The target is an mRNA interferase from Paenibacillus.

Target sequence: MAVAMEQLMNKEVKRLDMWNANLGPKRGSVQSGQRPIVVLGNDIGNKYSPVVIVAPVTSKVKKPLPTHVKVSSEEVGLYDDSIILLEQIMTIPKDQLDFKITELPKKFNDAIVKAIGISLSM

Starting nanobody, numbered sequentially along the chain: EVQLVESGGGLVQPGRSLTLSCAASGFTFEDYYSGWYRQAPGKQRELVAAINRVRINYADSVKGRFTISRDNAKNSIYLQMNSLRPEDTALYYCARILLYEDMIDVVWGQGTQVTVSS

Co-folded model of the target and the binder:
């Protein structure tokens, strides 16, 4: 217990990081499996909590929603253009984070905040 | 077939420098997000530095000391490691990262050991 908690607390997770994460088995239309996620939570929580607040990333073609934030393949170095699904905000344990892929440019913050506000009726 | 071959590791004293190299076959570094990760005993693999056509990222712990670069003619990436510290001791991996058709695909090299010790 103490060693596992120390390892989780030593994991460097920052807001707007993109990580590969295991979202678990398929449950309906909830995003699942190994896939990129974007860290949404504040860095105090990211440092001290055993969990992180994230949104999944998908390259599947979806009907556009105002809760989607587009991410071009060129901006993050992925092969496919992708979207961040702010209608599927979730909390996951830090031990579900596999490895860090990249950091999103700070310019994405305004679009993400707007999409979160829409998703949560703010 | 995608392959990554790392080289340049070794035993060095604190404060010294090393350059790691990673040669790729089966893909072009210029077109993909690639980088260096490291794993010390008992720790998780962590990002050290990454590069693509438009961006370079460094871990905070190495900023100002390490420099990633790419040589497109040799289809290779490099990690220049200056002012090495004992905590930089780790197995260093080259990686290519791809999100393709809603799947993440990572190719890892075999790793090259860097040991910083007096």
């Amino acid at each position: 217990m103490a060693v596992a908690m120390e390892q989780l607390m030593n994991k460097e997770v920052k807001r707007l990081d993109m990580w590969n994460a295991n979202l678990g088995p398929k449950r309906g239309s909830v995003q699942s499996g190994q896939r990129p996620i974007v860290v949404l939570g504040n860095d105090i929580g990211n440092k001290y909590s055993p969990v992180v607040i994230v949104a999944p990333v998908t390259s599947k073609v979806k009907k556009p929603l105002p809760t989607h934030v587009k991410v071009s393949s060129e901006e993050v170095g992925l092969y496919d253009d992708s979207i961040i699904l702010l209608e599927q905000i979730m909390t996951i344990p830090k031990d579900q984070l596999d490895f860090k892929i990249t950091e999103l440019p700070k310019k994405f913050n305004d679009a993400i905040v707007k999409a979160i506000g829409i998703s949560l009726s703010m | 077939e995608v392959q990554l071959v790392e080289s340049g590791g070794g035993l060095v004293q604190p404060g010294r420098s090393l350059t790691l190299s990673c040669a790729a076959s089966g893909f072009t570094f210029e077109d993909y997000y690639s980088g260096w990760y490291r794993q010390a005993p008992g720790k998780q693999r962590e990002l050290v530095a990454a590069i693509n056509r438009v961006r370079i990222n460094y871990a905070d712990s190495v900023k100002g000391r390490f420099t990633i670069s790419r040589d497109n003619a040799k289809n290779s990436i490099y990690l220049q490691m200056n002012s090495l510290r004992p905590e930089d001791t780790a197995l260093y991996y080259c990686a290519r990262i791809l999100l393709y058709e809603d799947m993440i695909d990572v190719v890892w090299g075999q790793g090259t050991q860097v040991t910083v010790s007096s």

Every structure and every effect on binding described here comes from computation, and none has been measured.

The first round changes Val54 to Asn in the binder's CDR2, and predicted affinity stays about level. Either side chain only grazes the target's Glu74, so the new amide has little to work with. Elsewhere, binder Arg53 loses its salt bridge to that glutamate, while binder Arg55 finds the backbone of target Glu75. The starting design remains the reference, on which the next mutations are made and judged.

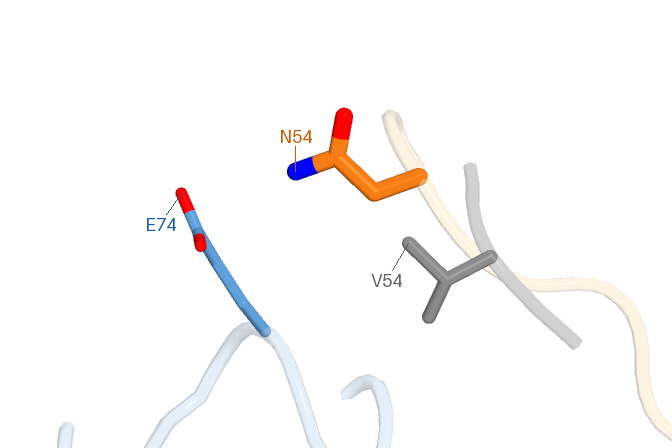
Val54 to Asn beside target Glu74, with the old side chain in gray, the new one in orange and the target in blue. Only one of the repeated predictions is pictured each time, with dashes for its possible hydrogen bonds; the text counts only contacts that most of the models share.

The second round pairs Glu101 to Gly with Ile104 to Val, both in CDR3. Predicted affinity rises, and this becomes the reference. The glutamate uses only its backbone, hydrogen bonding to target Asp80; glycine bonds to target Ser59 instead, perhaps helped by its conformational freedom. Valine keeps the isoleucine's contacts with target Asn20 and Ile101 and adds Pro36. Either mutation could be responsible for the gain.

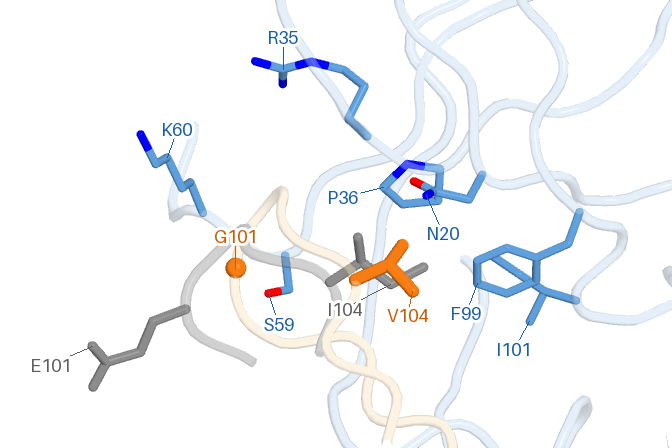
Glu101 to Gly and Ile104 to Val, with target residues including Asn20, Pro36, Ser59 and Ile101.

Next come Tyr32 to Phe in CDR1 and Leu98 to Phe and Val106 to Thr in CDR3, with no appreciable change in predicted affinity. Binder position 32 lets go of target Tyr79, but Phe98 rests against that ring as the leucine does, and Thr106 still meets target Phe99. The swaps largely preserve the existing packing, and none is kept.

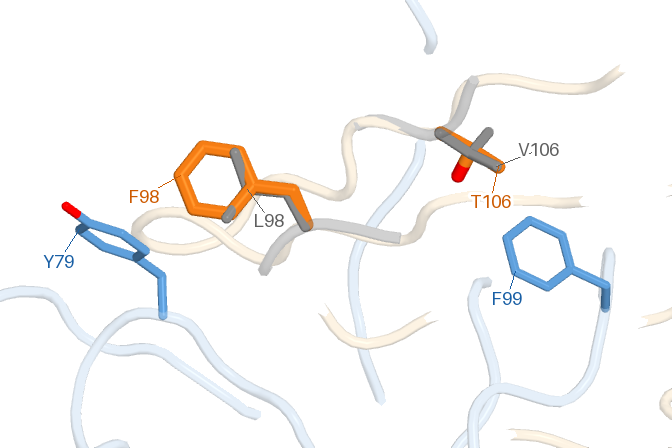
Leu98 to Phe and Val106 to Thr, with target Tyr79 and Phe99.

Mutating Arg55 to Ile in CDR2 leaves predicted affinity much where it is. The arginine lies against target Val76 and Pro105 and hydrogen bonds to the backbone of Glu103. Isoleucine cannot make that bond and settles against target Val76 and Gly77. This looks like an even trade, and the reference keeps its arginine.

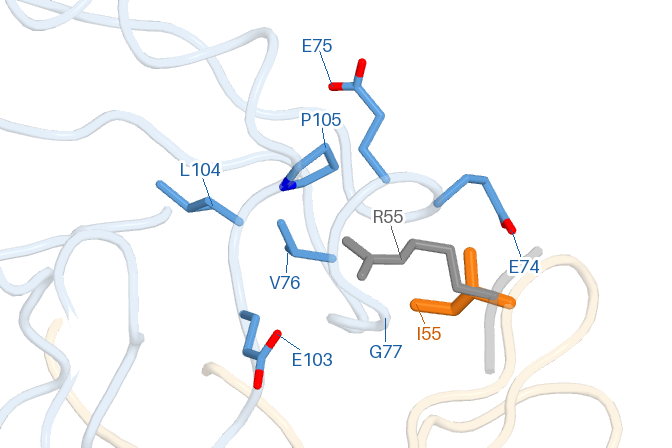
Arg55 to Ile among target Val76, Gly77, Glu103 and Pro105.

With Asn52 to Gln in CDR2, plus Ile97 to Val and Asp102 to Glu in CDR3, predicted affinity falls steeply. The variant cannot be placed reliably on the target, so only the old contacts can be read. In the reference, binder Asn52 bonds to the backbone of target Val76 and Gly77, binder Asp102 forms salt bridges with target Arg35 and Lys60, and binder Ile97 hardly reaches the surface. An extra methylene could push either polar group out of register, though no mutation is tested alone. All three are dropped.

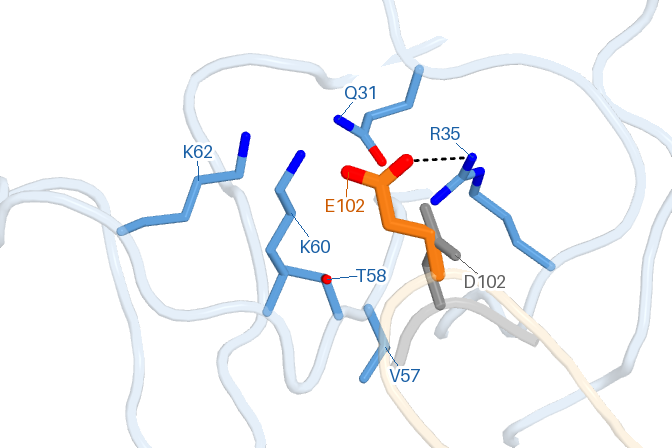
Asp102 to Glu, with target Arg35, Thr58, Lys60 and their neighbours.

The following round combines Asn52 to Glu, Arg55 to Tyr and Gly101 to Ser. Predicted affinity again falls a long way, and the reference stands. There is no trustworthy model of this complex. Glutamate would put a negative charge where the asparagine bonds to target backbone, and serine might restrict the turn that glycine makes beside target Ser59. Losing the arginine is tolerated with isoleucine, though a tyrosine ring could be another matter.

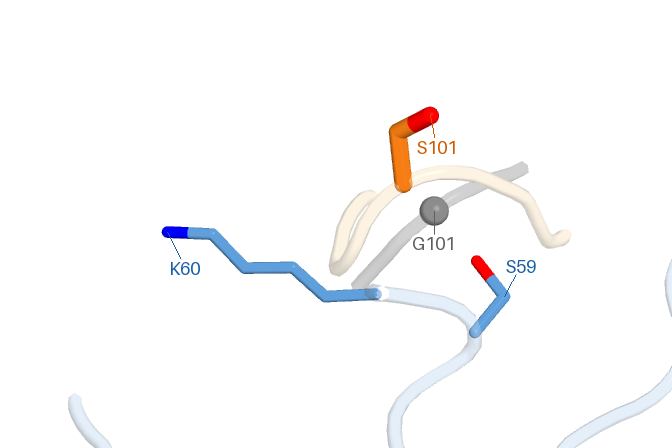
Gly101 to Ser next to target Ser59 and Lys60.

Tyr33 to Lys in CDR1, made together with Arg55 to Lys and Val106 to Tyr, brings a large fall in predicted affinity and is discarded. Here too the binding geometry is uncertain. The reference's Tyr33 covers target Ile101 and Thr102 and hydrogen bonds to both, while its Val106 touches target Phe99. A charge on that partly nonpolar patch, or a bulky ring crowding the phenylalanine, could each be costly.

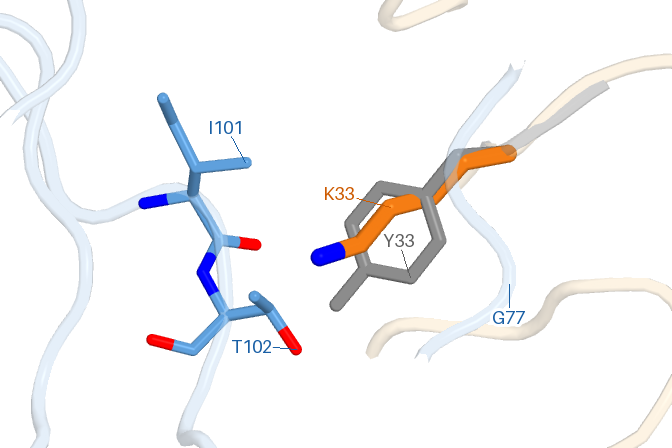
Tyr33 to Lys, superimposed on the reference pose, with target Gly77, Ile101 and Thr102.

When Tyr33 to Leu is made alone, predicted affinity rises. Leucine gives up the tyrosine's hydrogen bonds yet still contacts target Ile101 and Thr102, which suggests that packing matters more here than those bonds. Binder Arg53 also gains contact with target Gly77 and hydrogen bonds to the backbone of Ser73 and Leu78, possibly because the smaller side chain lets CDR2 settle closer. This is the new reference.

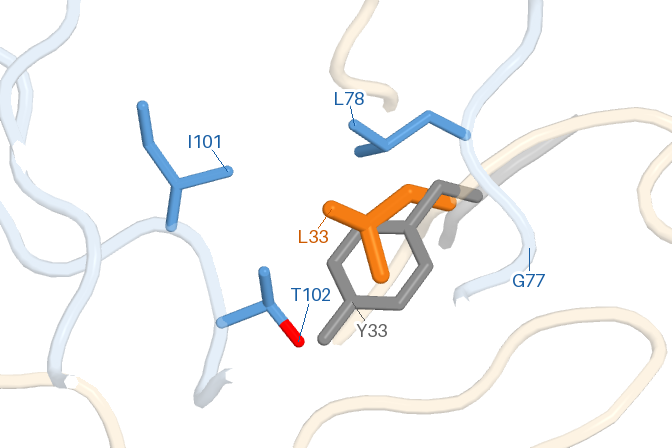
Tyr33 to Leu against target Gly77, Leu78, Ile101 and Thr102.

The next round takes Leu33 to Tyr and adds Tyr100 to Asp and Gly101 to Asp in CDR3. Predicted affinity falls sharply, so nothing is kept. The tyrosine recovers its hydrogen bonds, but binder Arg53 loses target Ser73 and Gly77. Binder Asp100 finds no stable partner, and Asp101 retains only part of the glycine's backbone bonding to target Thr58 and Ser59. Given the previous round, the reversion probably explains some of the loss, and the aspartates may add to it.

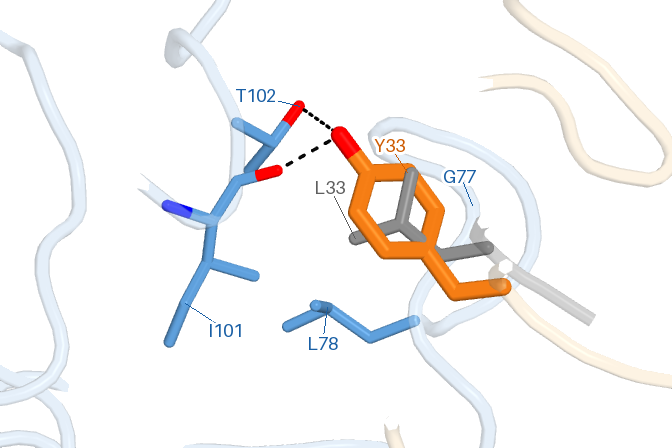
Leu33 to Tyr, with target Gly77, Leu78, Ile101 and Thr102.

Asn57 to Leu, in CDR2, makes predicted affinity rise. The asparagine hydrogen bonds to target Thr102 and touches Glu103, whereas leucine lies directly against the threonine. Threonine offers a methyl group as well as a hydroxyl, and this stretch of strand appears to reward nonpolar cover, much as it does at binder position 33. Leu57 joins the reference.

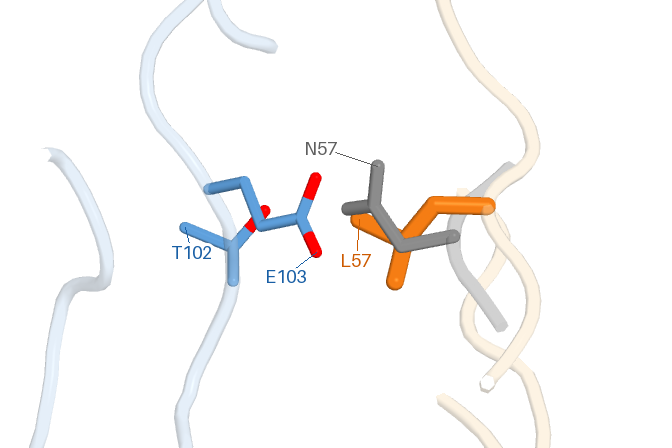
Asn57 to Leu beside target Thr102 and Glu103.

Leu57 to Phe is then tried with Ile97 to Val and Met103 to Val in CDR3, and predicted affinity falls heavily. The ring contacts target Lys100 and Glu103 instead of Thr102, and binder Leu33 loses the threonine too. Binder Val97 still reaches target Ile101, while Val103 gives up only glancing contacts. Uncovering the threonine is a plausible cause, though the valines cannot be cleared. The reference is unchanged.

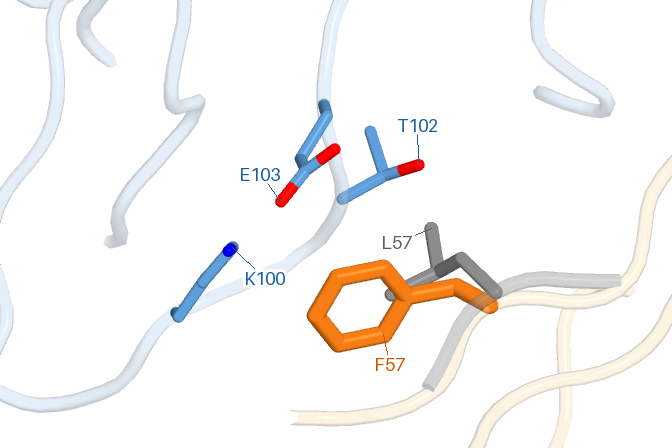
Leu57 to Phe, with target Lys100, Thr102 and Glu103.

A single CDR3 mutation, Leu99 to Tyr, produces a steep fall in predicted affinity and is rejected. The leucine sits in a hydrophobic cluster formed by target Pro36, Leu78 and Ile101. Tyrosine keeps the proline but otherwise turns toward target Val57, Thr58 and Ser59, hydrogen bonding to their backbone. Binder Val104 also comes away from target Phe99 and Ile101. The ring is probably too large for the leucine's site, and its new polar contacts do not compensate.

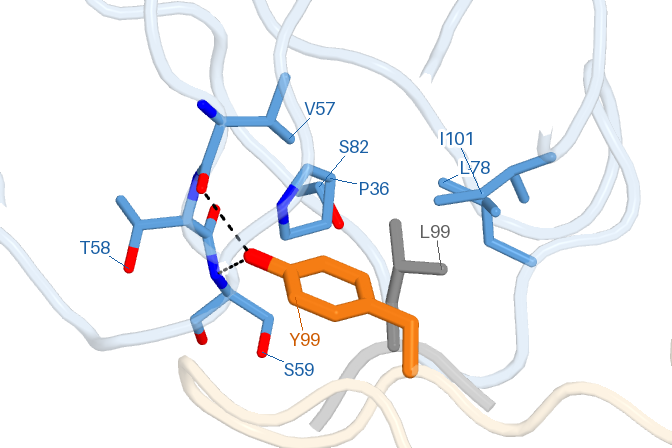
Leu99 to Tyr among target Pro36, Val57, Thr58, Ser59, Leu78 and Ile101.

After Leu57 to Ile, predicted affinity holds steady. Isoleucine keeps the contact with target Thr102 and adds Glu103, which also forms a salt bridge with binder Arg55. Those additions bring no clear benefit, so either aliphatic isomer seems adequate over the threonine. Leucine stays.

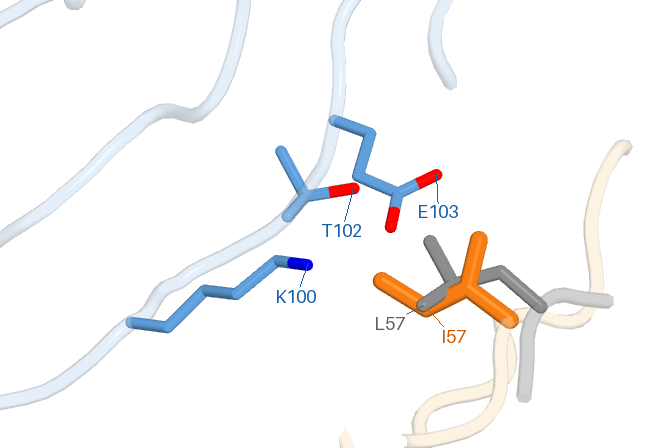
Leu57 to Ile near target Lys100, Thr102 and Glu103.

Asn52 to Ser, Leu98 to Arg and Met103 to Ser go in together, and predicted affinity rises. Binder Arg98 still lies against target Tyr79 and now forms a salt bridge with the adjacent Asp80, a natural use of a long side chain with a charged tip. Binder Ser52 stays on target Gly77 without the asparagine's hydrogen bonds, and binder Ser103 remains peripheral. The salt bridge is an appealing explanation, but it is not tested separately. All three mutations pass into the reference.

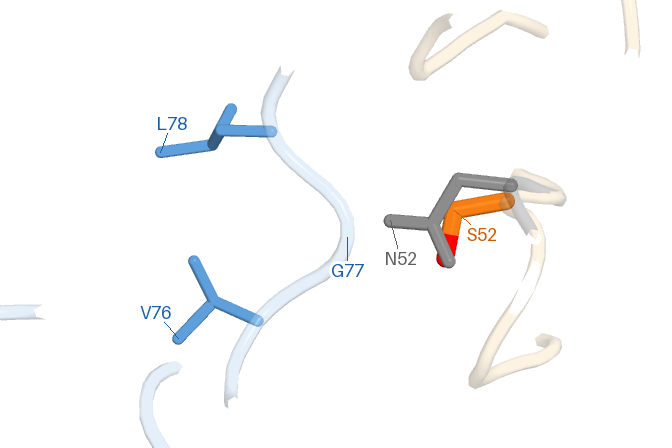
Asn52 to Ser beside target Val76, Gly77 and Leu78.

Changing Val104 to Tyr makes predicted affinity fall far below that of the reference. Valine fits among target Asn20, Pro36, Phe99 and Ile101; tyrosine touches all of these and reaches Gln34 and Arg35 as well. The local contacts therefore do not explain the loss. The ring may shift the whole binder, since its Leu33 leaves target Leu78 and its framework Gln44 loses a bond to the backbone of target Leu97. Valine is retained.

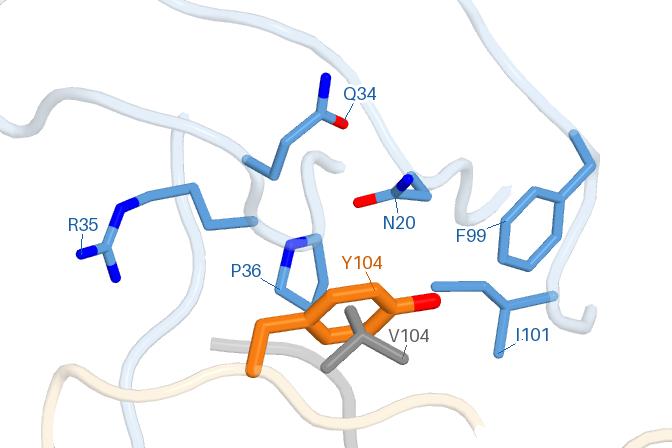
Val104 to Tyr, with target Asn20, Gln34, Arg35, Pro36, Phe99 and Ile101.

Another round joins Asp31 to Asn in CDR1 with Leu57 to Asn and Val104 to Ile. Predicted affinity falls, and the set is left behind. Binder position 31 touches target Tyr79 either way. Binder Asn57 returns to hydrogen bonding with target Thr102 in place of packing, and binder Ile104 loses target Pro36. The change at 57 undoes a mutation that helps on its own, making it a likely contributor.

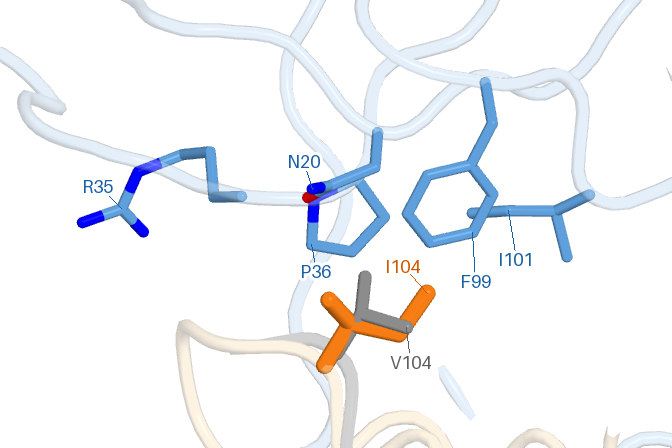
Val104 to Ile among target Asn20, Arg35, Pro36, Phe99 and Ile101.

With Ser103 to Tyr, predicted affinity is essentially unchanged. Serine only skims target Gln34 and Pro36, and the much larger tyrosine merely brushes these and Arg35. Unlike its neighbour at 104, this binder position appears to have room to spare. The reference keeps serine.

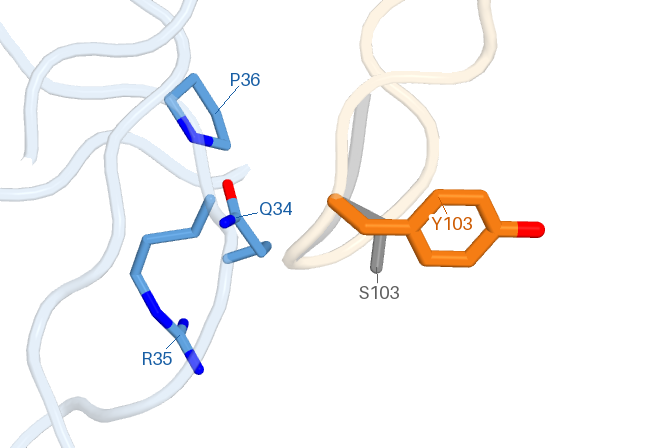
Ser103 to Tyr near target Gln34, Arg35 and Pro36.

The best design is thus the reference established in round fourteen, with a confidently modelled interface and predicted affinity far above the start. It carries Tyr33 to Leu, Asn52 to Ser, Asn57 to Leu, Leu98 to Arg, Glu101 to Gly, Met103 to Ser and Ile104 to Val.

Final sequence: EVQLVESGGGLVQPGRSLTLSCAASGFTFEDYLSGWYRQAPGKQRELVAAISRVRILYADSVKGRFTISRDNAKNSIYLQMNSLRPEDTALYYCARIRLYGDSVDVVWGQGTQVTVSS

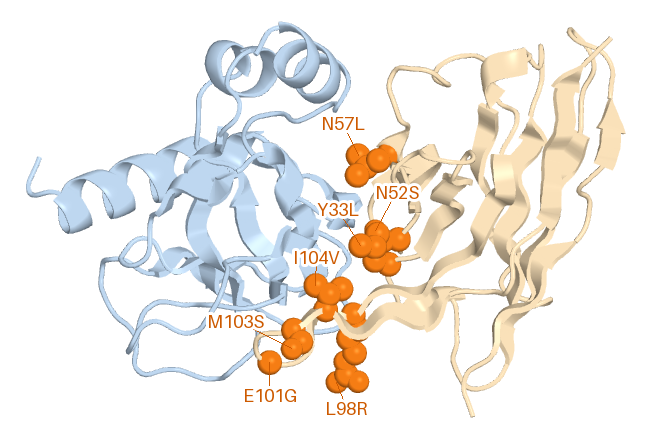
The final complex, with the target in pale blue, the binder in pale orange and the side chains that differ from the start as orange spheres.

Against this target, the predictions favor modestly sized aliphatic side chains at the centre of the interface. That means leucine at binder position 33 over target Ile101 and Thr102, leucine or isoleucine at 57 over the same threonine, leucine at 99 against target Met18, Pro36 and Leu78, and valine at 104 between target Pro36, Phe99 and Ile101. The binder's Val106 and its framework Tyr37 and Trp108 complete the cover of target Phe99, although the framework residues are never varied.

Around that centre, the favored designs match charge and backbone: binder Arg98 meets target Tyr79 and Asp80, binder Asp102 pairs with target Arg35 and Lys60, binder Gly101 bonds to target Thr58 and Ser59, and a small residue at binder position 52 sits on target Gly77. These preferences are less certain because they come from combined mutations. Binder positions 54, 55 and 103 tolerate the single substitutions tried.

The predictions argue most directly against tyrosine at binder positions 99 and 104. They also disfavor combinations that put a ring at 57, lysine at 33, longer side chains at 52 or 102, or serine or aspartate in place of Gly101. At 33, 57 and 99, a well-fitted leucine gives higher predicted affinity than the hydrogen-bonding side chains it is compared with.